The starting design is an antibody Fv, a paired heavy-chain and light-chain variable domain, set against a DUF1569 domain-containing protein from Acinetobacter. The target sequence may cover just one domain of that protein.

Target: MQDMTSIQNLAQFKQFLMAQQGKTAQTLHWTLAQICEHCAQTILCSMQGYPTLKPLWFRHSIGALILKIFLFRGKMSHNLQAPLVGAKPIEINAQSAIDVLLQSIAQFQSYQGMLQPHFIFGQMSHADYDRYFTLHLKDHFSEVQFCN

Starting design: VH: EVQLQESGPSLVKPSQTLSLTCSVTGDSVTSDYWSWIRKFPGNKLEYMGYIDYDGDTYYHPSLKSRISITRDTSKNQYYLQLNSVTTEDTATYYCASDDDGVWGAGTTVTVSS VL: DIVLTQSPATLSVTPGDSVSLSCRASQSVLKRLHWYQQKSHESPRLLIKYGDVLNSGIPSRFSGSGSGTDFTLSINSVETEDFGMYFCQQDVFVPYTFGGGTKLEIK

Structure prediction before any mutation:
Amino acid sequence: MQDMTSIQNLAQFKQFLMAQQGKTAQTLHWTLAQICEHCAQTILCSMQGYPTLKPLWFRHSIGALILKIFLFRGKMSHNLQAPLVGAKPIEINAQSAIDVLLQSIAQFQSYQGMLQPHFIFGQMSHADYDRYFTLHLKDHFSEVQFCN
Amino acid sequence: EVQLQESGPSLVKPSQTLSLTCSVTGDSVTSDYWSWIRKFPGNKLEYMGYIDYDGDTYYHPSLKSRISITRDTSKNQYYLQLNSVTTEDTATYYCASDDDGVWGAGTTVTVSS
Amino acid sequence: DIVLTQSPATLSVTPGDSVSLSCRASQSVLKRLHWYQQKSHESPRLLIKYGDVLNSGIPSRFSGSGSGTDFTLSINSVETEDFGMYFCQQDVFVPYTFGGGTKLEIK
């Protein structure tokens, strides 16, 4: 059963994802592995830095507004086929891809260092990143159907 | 099976433009990330850049002011141009399919007056 | 830039030995770490992709492991055709980078 409406944070998404281990998946555009790696890359960059940032004026104005709208609505819609710069399709099995994503979530949850600015939204707190990543994951996983 | 073959001059004078051609067979030049990689004397490898299936390019920052990667879909070829070469550009140049990990045989280019 | 540090620089072995080659990344590359073999006067040959996936046509004595920053290429029972250079490469974030290589040579 794929019901993500009750998921409000990364800890809850992590539990949902662990429940899907061992299942097969059908997807609309990207494979499950591609979705998992893209999401893992997005999370990793909050700790290591994004390769290319929008201009500072954009991140402090239009980007910050867009983030506020997403967080206020508790729902996000974006281009689900827009990779980060340099990302390519991955050919690892779906289980390894889920594990990579789970590891990136765990690393973020325990991270105590300086968070890097998001390439669109600019500087975010750990709590705002957690909420943003949850919305970002739910949007990408809306194209995924896990099967028993 | 994809195969790549580099062609172009083996000797280029300083300040001139190095132009190389990669001929692709077994796949379309519009279906992959097609790259140029060079190996310097001393075995150091440098990823120079790519052209993707949409024709968008990425260039290594140190080369961005003088590199151009283009393609010709009717000939199934893609090209490297490197402007204003110096002796430090002496290397073996490879074209490669990034998705398949298949490289051409390589072509050695010496930059010397 | 993501720096890939390979060790050892040179590894001298007798055919039949089993060996491990190390590649360490300066920051996480997730599982986007690939291993190439290059013999004298040949182009590089892809052995292992995505850390641990054996490329088509590569003998099963080759294997890879690792994720994040620490990766290992293992060769079980080295054969005479295995001598040459081994490079790791990351393609998670631009600029894509290569390690300095490990030379596998006969003792």

Residues are numbered sequentially along each chain, not by an antibody scheme. Every structure and binding effect described here is a computer prediction, not a measurement.

The light chain makes most of the contacts. Light-chain L30 and F93 lie against a helical face of the target that includes Q41 and L44, while light-chain R32 forms a salt bridge with target E37. Beside this face runs a target loop, where light-chain Y50 covers I90, E91 and I92. The heavy chain meets K88 of that loop through Y33 and D98. This is our first working design.

## Heavy-chain 50 and light-chain 30

What happens with heavy-chain Y50->A / light-chain L30->V? The tyrosine, in CDR-H2, only grazes target G86, while the leucine, in CDR-L1, rests on target A40, Q41, L44 and V100.

The pair ranks worse and is dropped. No reliable binding pose emerges. A shorter valine may leave the helical patch poorly covered, but the two mutations' effects cannot be separated.

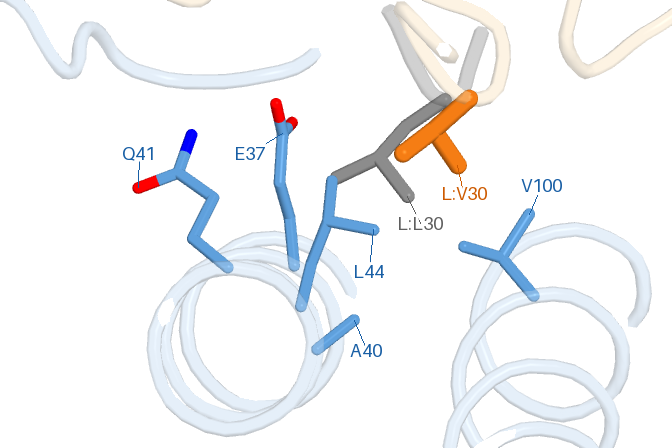
Light-chain L30->V, laid onto the earlier design's pose near target A40, Q41, L44 and V100, with the old side chain gray, the new one orange and target residues blue. Here and below, any dashes link polar atoms that lie close in one sampled model; the discussion ignores those that don't recur across predictions.

## Light-chain 92 and 93

How does light-chain V92->F / F93->M fare in CDR-L3? V92 hardly reaches target Q41, whereas F93 lies against Q41, L44, C45 and P51.

Predicted affinity increases, and both mutations enter the working design. F92 now packs against target Q41 and L44, while M93 only brushes C45 and G49. The aromatic ring has in effect moved one position along, where it may cover the helix better, though this design cannot credit either mutation alone.

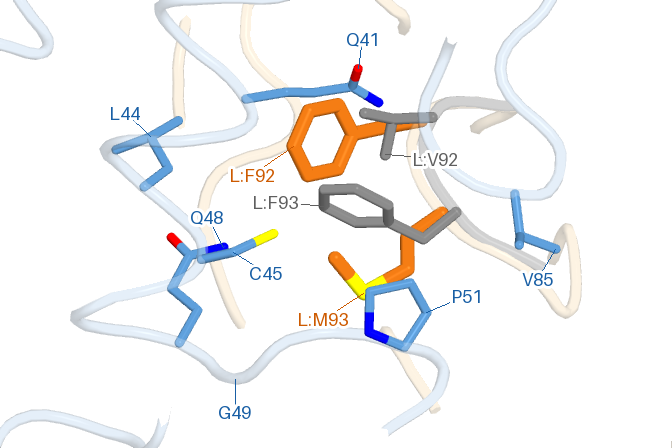
Light-chain V92->F / F93->M near target Q41, L44, C45, G49 and P51.

## Histidine at light-chain 32

What does light-chain R32->H do? This CDR-L1 arginine pairs with target E37, hydrogen-bonds to the K88 backbone and leans on I90.

The mutation is expected to reduce affinity sharply, so arginine stays. The complex cannot be modelled with confidence. Histidine is shorter and mostly neutral, and probably cannot link the target's acidic helix residue to its loop.

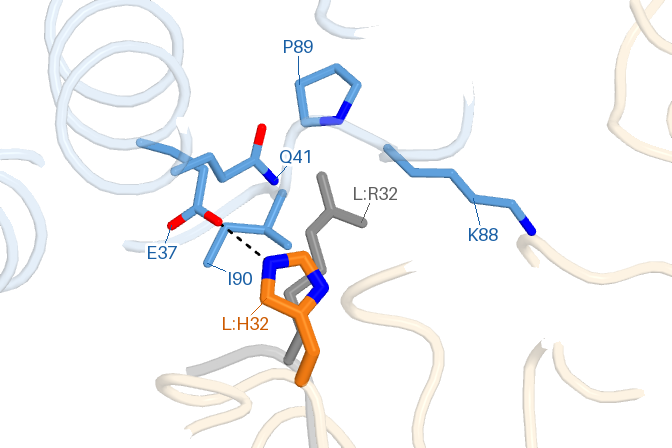
Light-chain R32->H near target E37, K88 and I90.

## Arginine at heavy-chain 50

What about heavy-chain Y50->R? The tyrosine has only a glancing contact with target G86.

This design is far inferior by the score and is set aside. It yields no trustworthy pose, which so small a contact does not explain. The ring may help support the neighboring antibody loops.

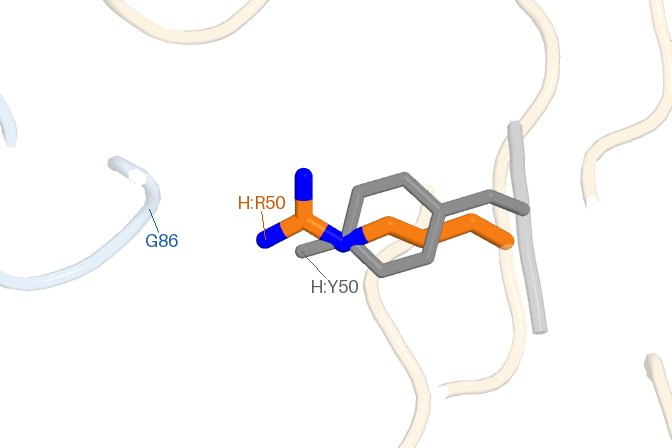
Heavy-chain Y50->R near target G86.

## Glutamine at light-chain 94

How does the complex respond to light-chain V94->Q? This CDR-L3 valine sits just within reach of target G86.

The mutation is predicted to stabilize the complex and joins the working design. Glutamine also touches G86 only lightly, so the contacts offer no clear explanation. A longer, polar side chain may be better suited to the exposed backbone of the target loop.

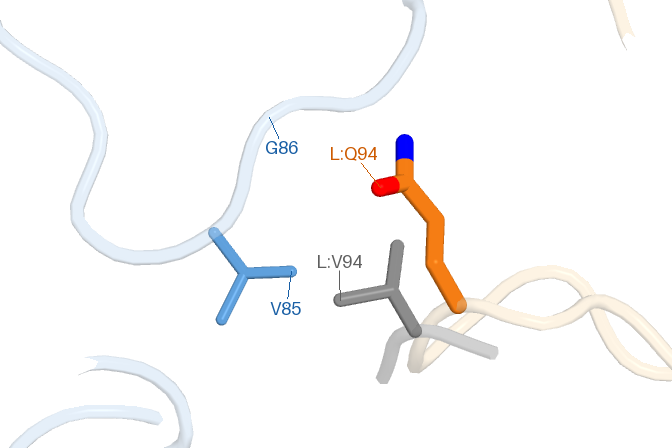
Light-chain V94->Q near target V85 and G86.

## Valine at light-chain 28

What follows from light-chain S28->V? The CDR-L1 serine rests on target L44 and makes a backbone hydrogen bond with Q48.

Predicted affinity decreases steeply, and serine is kept. Valine still touches L44, but the Q48 bond is gone, and light-chain L30 and K31 lose contact with target Q41 and V100, respectively. Around target K88, heavy-chain D98 trades a backbone hydrogen bond for a salt bridge, and light-chain R32 and Y96 gain packing. The branched side chain seems to shift CDR-L1 on the helices, at a cost those gains do not repay.

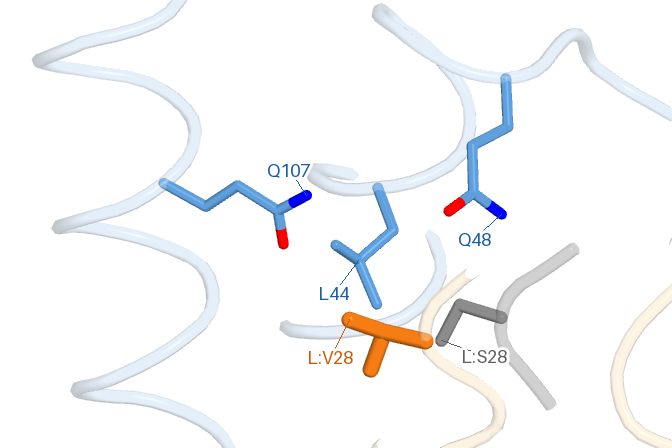
Light-chain S28->V near target L44, Q48 and Q107.

## Isoleucine at light-chain 30

Where does light-chain L30->I leave the design? The leucine currently nestles against target A40, Q41 and L44.

It ranks far worse, so the working design is unchanged. No dependable pose is found. Isoleucine matches leucine in size but, like valine, branches next to the backbone, which suggests that this patch is sensitive to shape as well as hydrophobicity.

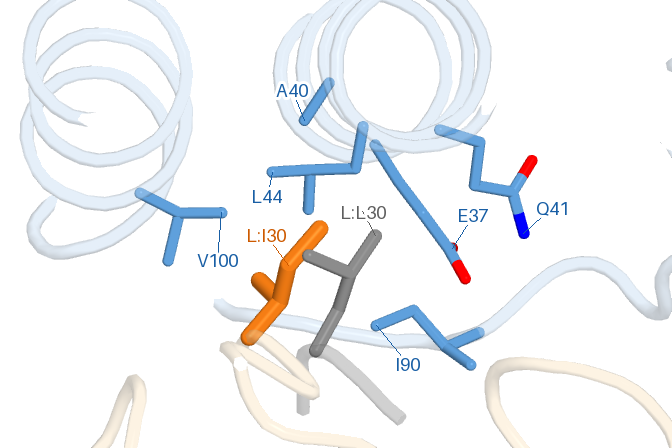
Light-chain L30->I near target A40, Q41, L44 and V100.

## Heavy-chain 33 and light-chain 50

What is the effect of heavy-chain Y33->I / light-chain Y50->L? The first tyrosine, in CDR-H1, lies against target K88. The second, in CDR-L2, hydrogen-bonds to the backbone of target P89 and covers I90, E91 and I92.

Together they are predicted to destabilize the complex severely, and neither is kept. The pose becomes uncertain. Both replacements give up a flat ring, and leucine has no hydroxyl to offer P89, but either mutation could be responsible.

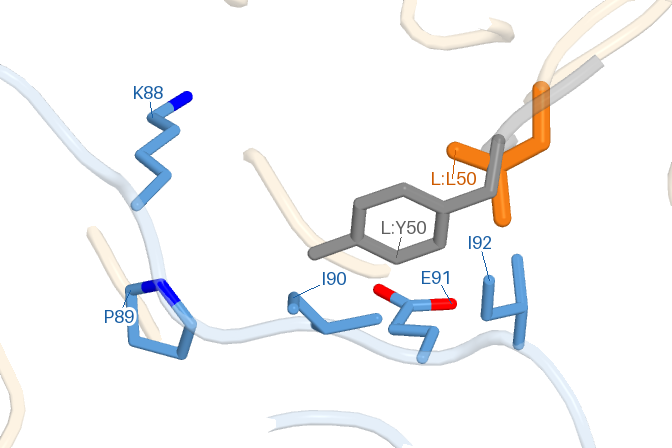
Light-chain Y50->L near target P89, I90, E91 and I92.

## Valine at light-chain 92

What if light-chain F92->V restores the starting residue? The phenylalanine packs against target Q41 and L44.

Predicted affinity falls a long way, and F92 remains. The model no longer settles on a convincing pose. With methionine at light-chain 93, the ring at 92 appears essential, probably because valine is too short to cover the helix.

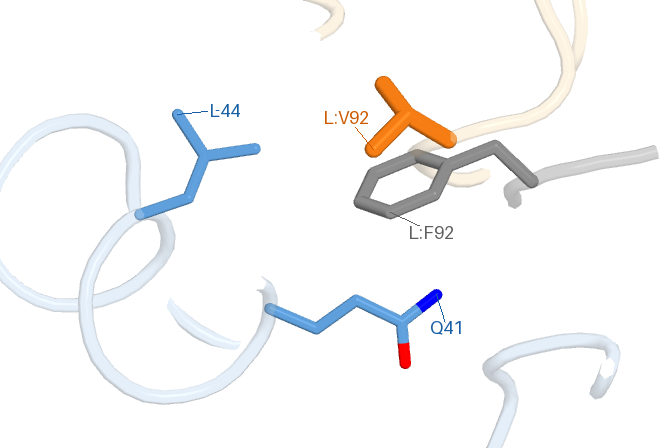
Light-chain F92->V near target Q41 and L44.

## Heavy-chain 33 and light-chain 92

How do things change with heavy-chain Y33->T / light-chain F92->W? The tyrosine contacts target K88, and the phenylalanine contacts Q41 and L44.

The combination is much inferior by the score and is discarded. There is no credible pose to inspect. Threonine may leave the lysine uncovered, or tryptophan may crowd the helix. Heavy-chain Y33 has not been changed alone, so its role remains unproven.

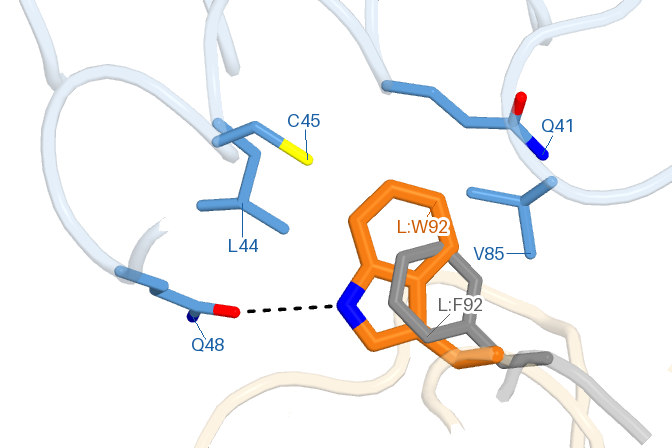
Light-chain F92->W near target Q41, L44, C45, Q48 and V85.

## Tyrosine at light-chain 30

What comes of light-chain L30->Y? The leucine sits on the helical patch formed by target A40, Q41 and L44.

Tyrosine is expected to reduce affinity greatly, so leucine is retained. The binder's placement is again unresolved. Taken with the valine and isoleucine designs, this suggests a snug site that suits leucine's particular length and branching.

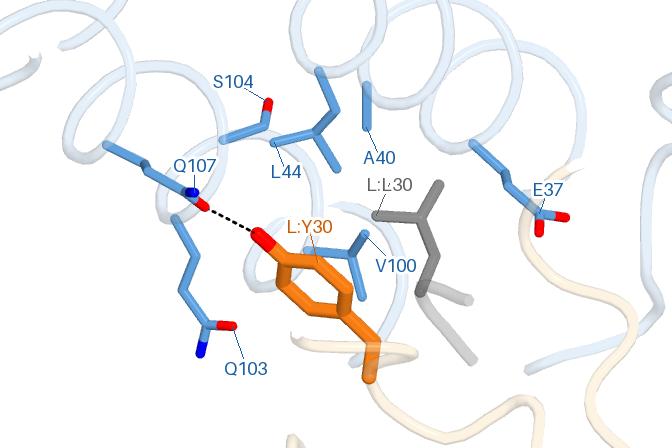
Light-chain L30->Y near target A40, L44, V100 and Q103.

## Tyrosine at light-chain 53

Does light-chain V53->Y make a difference? This CDR-L2 valine just skims target E91.

The design ranks much worse and is not carried forward. Tyrosine makes no more of E91 than valine does. Elsewhere, light-chain Q94 gains packing on target G86, and heavy-chain D98 swaps its backbone hydrogen bond with K88 for a salt bridge. The same swap accompanies light-chain S28->V and may signal a shifted pose, but the contacts do not account for so large a drop.

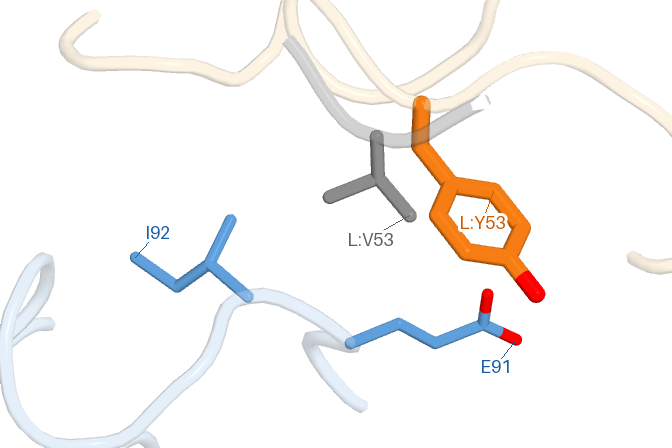
Light-chain V53->Y near target E91 and I92.

## Tyrosine at heavy-chain 98

What does the model make of heavy-chain D98->Y? The CDR-H3 aspartate has a backbone hydrogen bond with target K88.

A large loss of affinity is predicted, and the aspartate stays. No well-defined pose results. A bulky, neutral ring probably suits the space beside this lysine less well than a small acidic group.

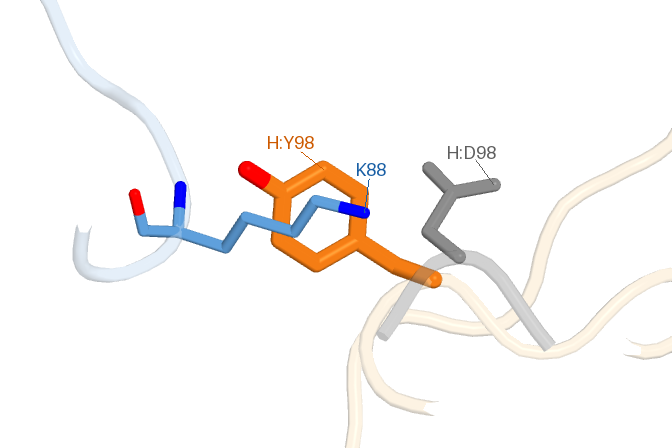
Heavy-chain D98->Y, laid onto the earlier design's pose near target K88.

## Glutamine at light-chain 95

How does light-chain P95->Q play out? This CDR-L3 proline has no lasting contact with the target.

The mutation is expected to enhance affinity and becomes part of the working design. Glutamine makes no steady contact either, but light-chain M93 gains packing against target Q41, L84 and V85. Removing proline's backbone constraint plausibly lets CDR-L3 settle, placing the methionine between the target's helix and loop.

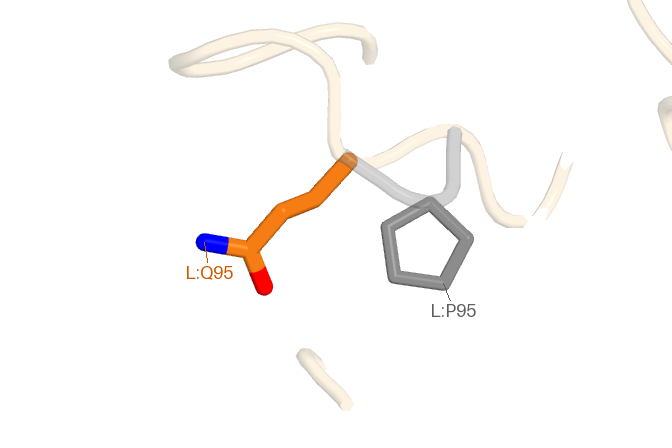
Light-chain P95->Q, with no target residue close enough to be drawn.

## Glutamate at light-chain 94

What changes with light-chain Q94->E? In the working design, the glutamine now hydrogen-bonds to the backbone of target G86 and rests against G86 and A87.

Predicted affinity is essentially unchanged, and Q94 is kept. Glutamate loses the hydrogen bond and packs on target V85 and G86. That bond therefore seems dispensable, and a polar side chain of this length may be enough.

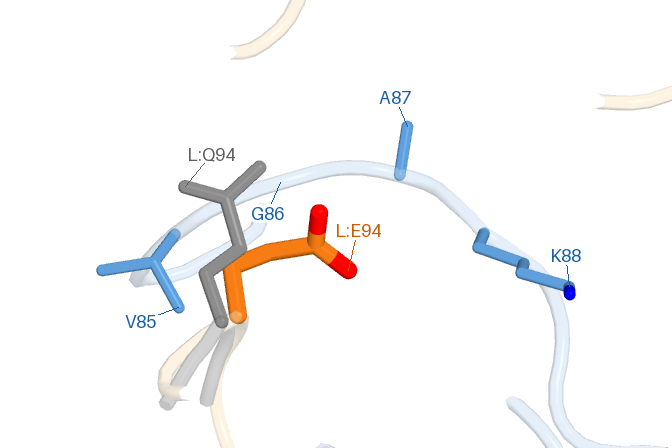
Light-chain Q94->E near target V85, G86, A87 and K88.

## Tyrosine at light-chain 32

What is the result of light-chain R32->Y? The arginine forms its salt bridge with target E37, bonds to the K88 backbone and touches I90.

Tyrosine is predicted to destabilize the complex strongly and is rejected. As with histidine, no secure pose appears. Neither ring offers arginine's flexible reach and steady positive charge, which this site probably needs.

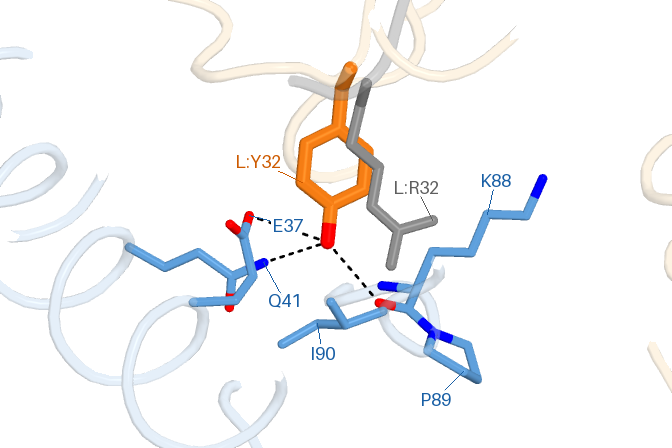
Light-chain R32->Y near target E37, K88 and I90.

## What this target wants

The best design carries light-chain V92->F / F93->M / V94->Q / P95->Q, all in CDR-L3. It ranks far better than the start, and its interface is predicted with confidence.

Final design: VH: EVQLQESGPSLVKPSQTLSLTCSVTGDSVTSDYWSWIRKFPGNKLEYMGYIDYDGDTYYHPSLKSRISITRDTSKNQYYLQLNSVTTEDTATYYCASDDDGVWGAGTTVTVSS VL: DIVLTQSPATLSVTPGDSVSLSCRASQSVLKRLHWYQQKSHESPRLLIKYGDVLNSGIPSRFSGSGSGTDFTLSINSVETEDFGMYFCQQDFMQQYTFGGGTKLEIK

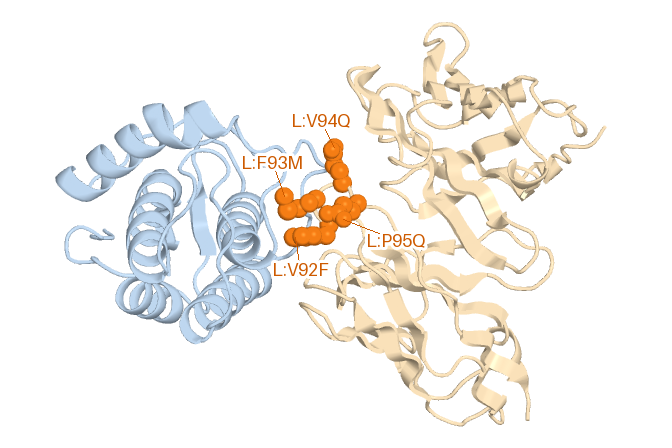
The whole final complex, with the target pale blue, the binder pale orange and side chains that differ from the start as orange spheres.

On the target's helical face, the predictions favor closely fitted hydrophobic side chains: leucine at light-chain 30 against A40, L44 and V100, and phenylalanine at light-chain 92 against Q41 and L44. Small light-chain S28 preserves the hydrogen bond to target Q48. Glutamine in place of proline at light-chain 95 seems to help M93 reach target L84 and V85, and either glutamine or glutamate suits light-chain 94 beside target G86.

Along the target loop, they favor keeping light-chain R32 to link target E37 with the K88 backbone, and heavy-chain D98 beside K88. Heavy-chain Y33 on K88 and light-chain Y50 along P89 to I92 also look worth keeping, though both were changed only alongside other mutations.

The predictions argue against valine at light-chain 28 or 92, isoleucine or tyrosine at light-chain 30, and histidine or tyrosine at light-chain 32. They also disfavor tyrosine at heavy-chain 98 or light-chain 53, and arginine at heavy-chain 50. Those last two positions hardly touch the target, so a light contact is no guarantee that a residue is free to change.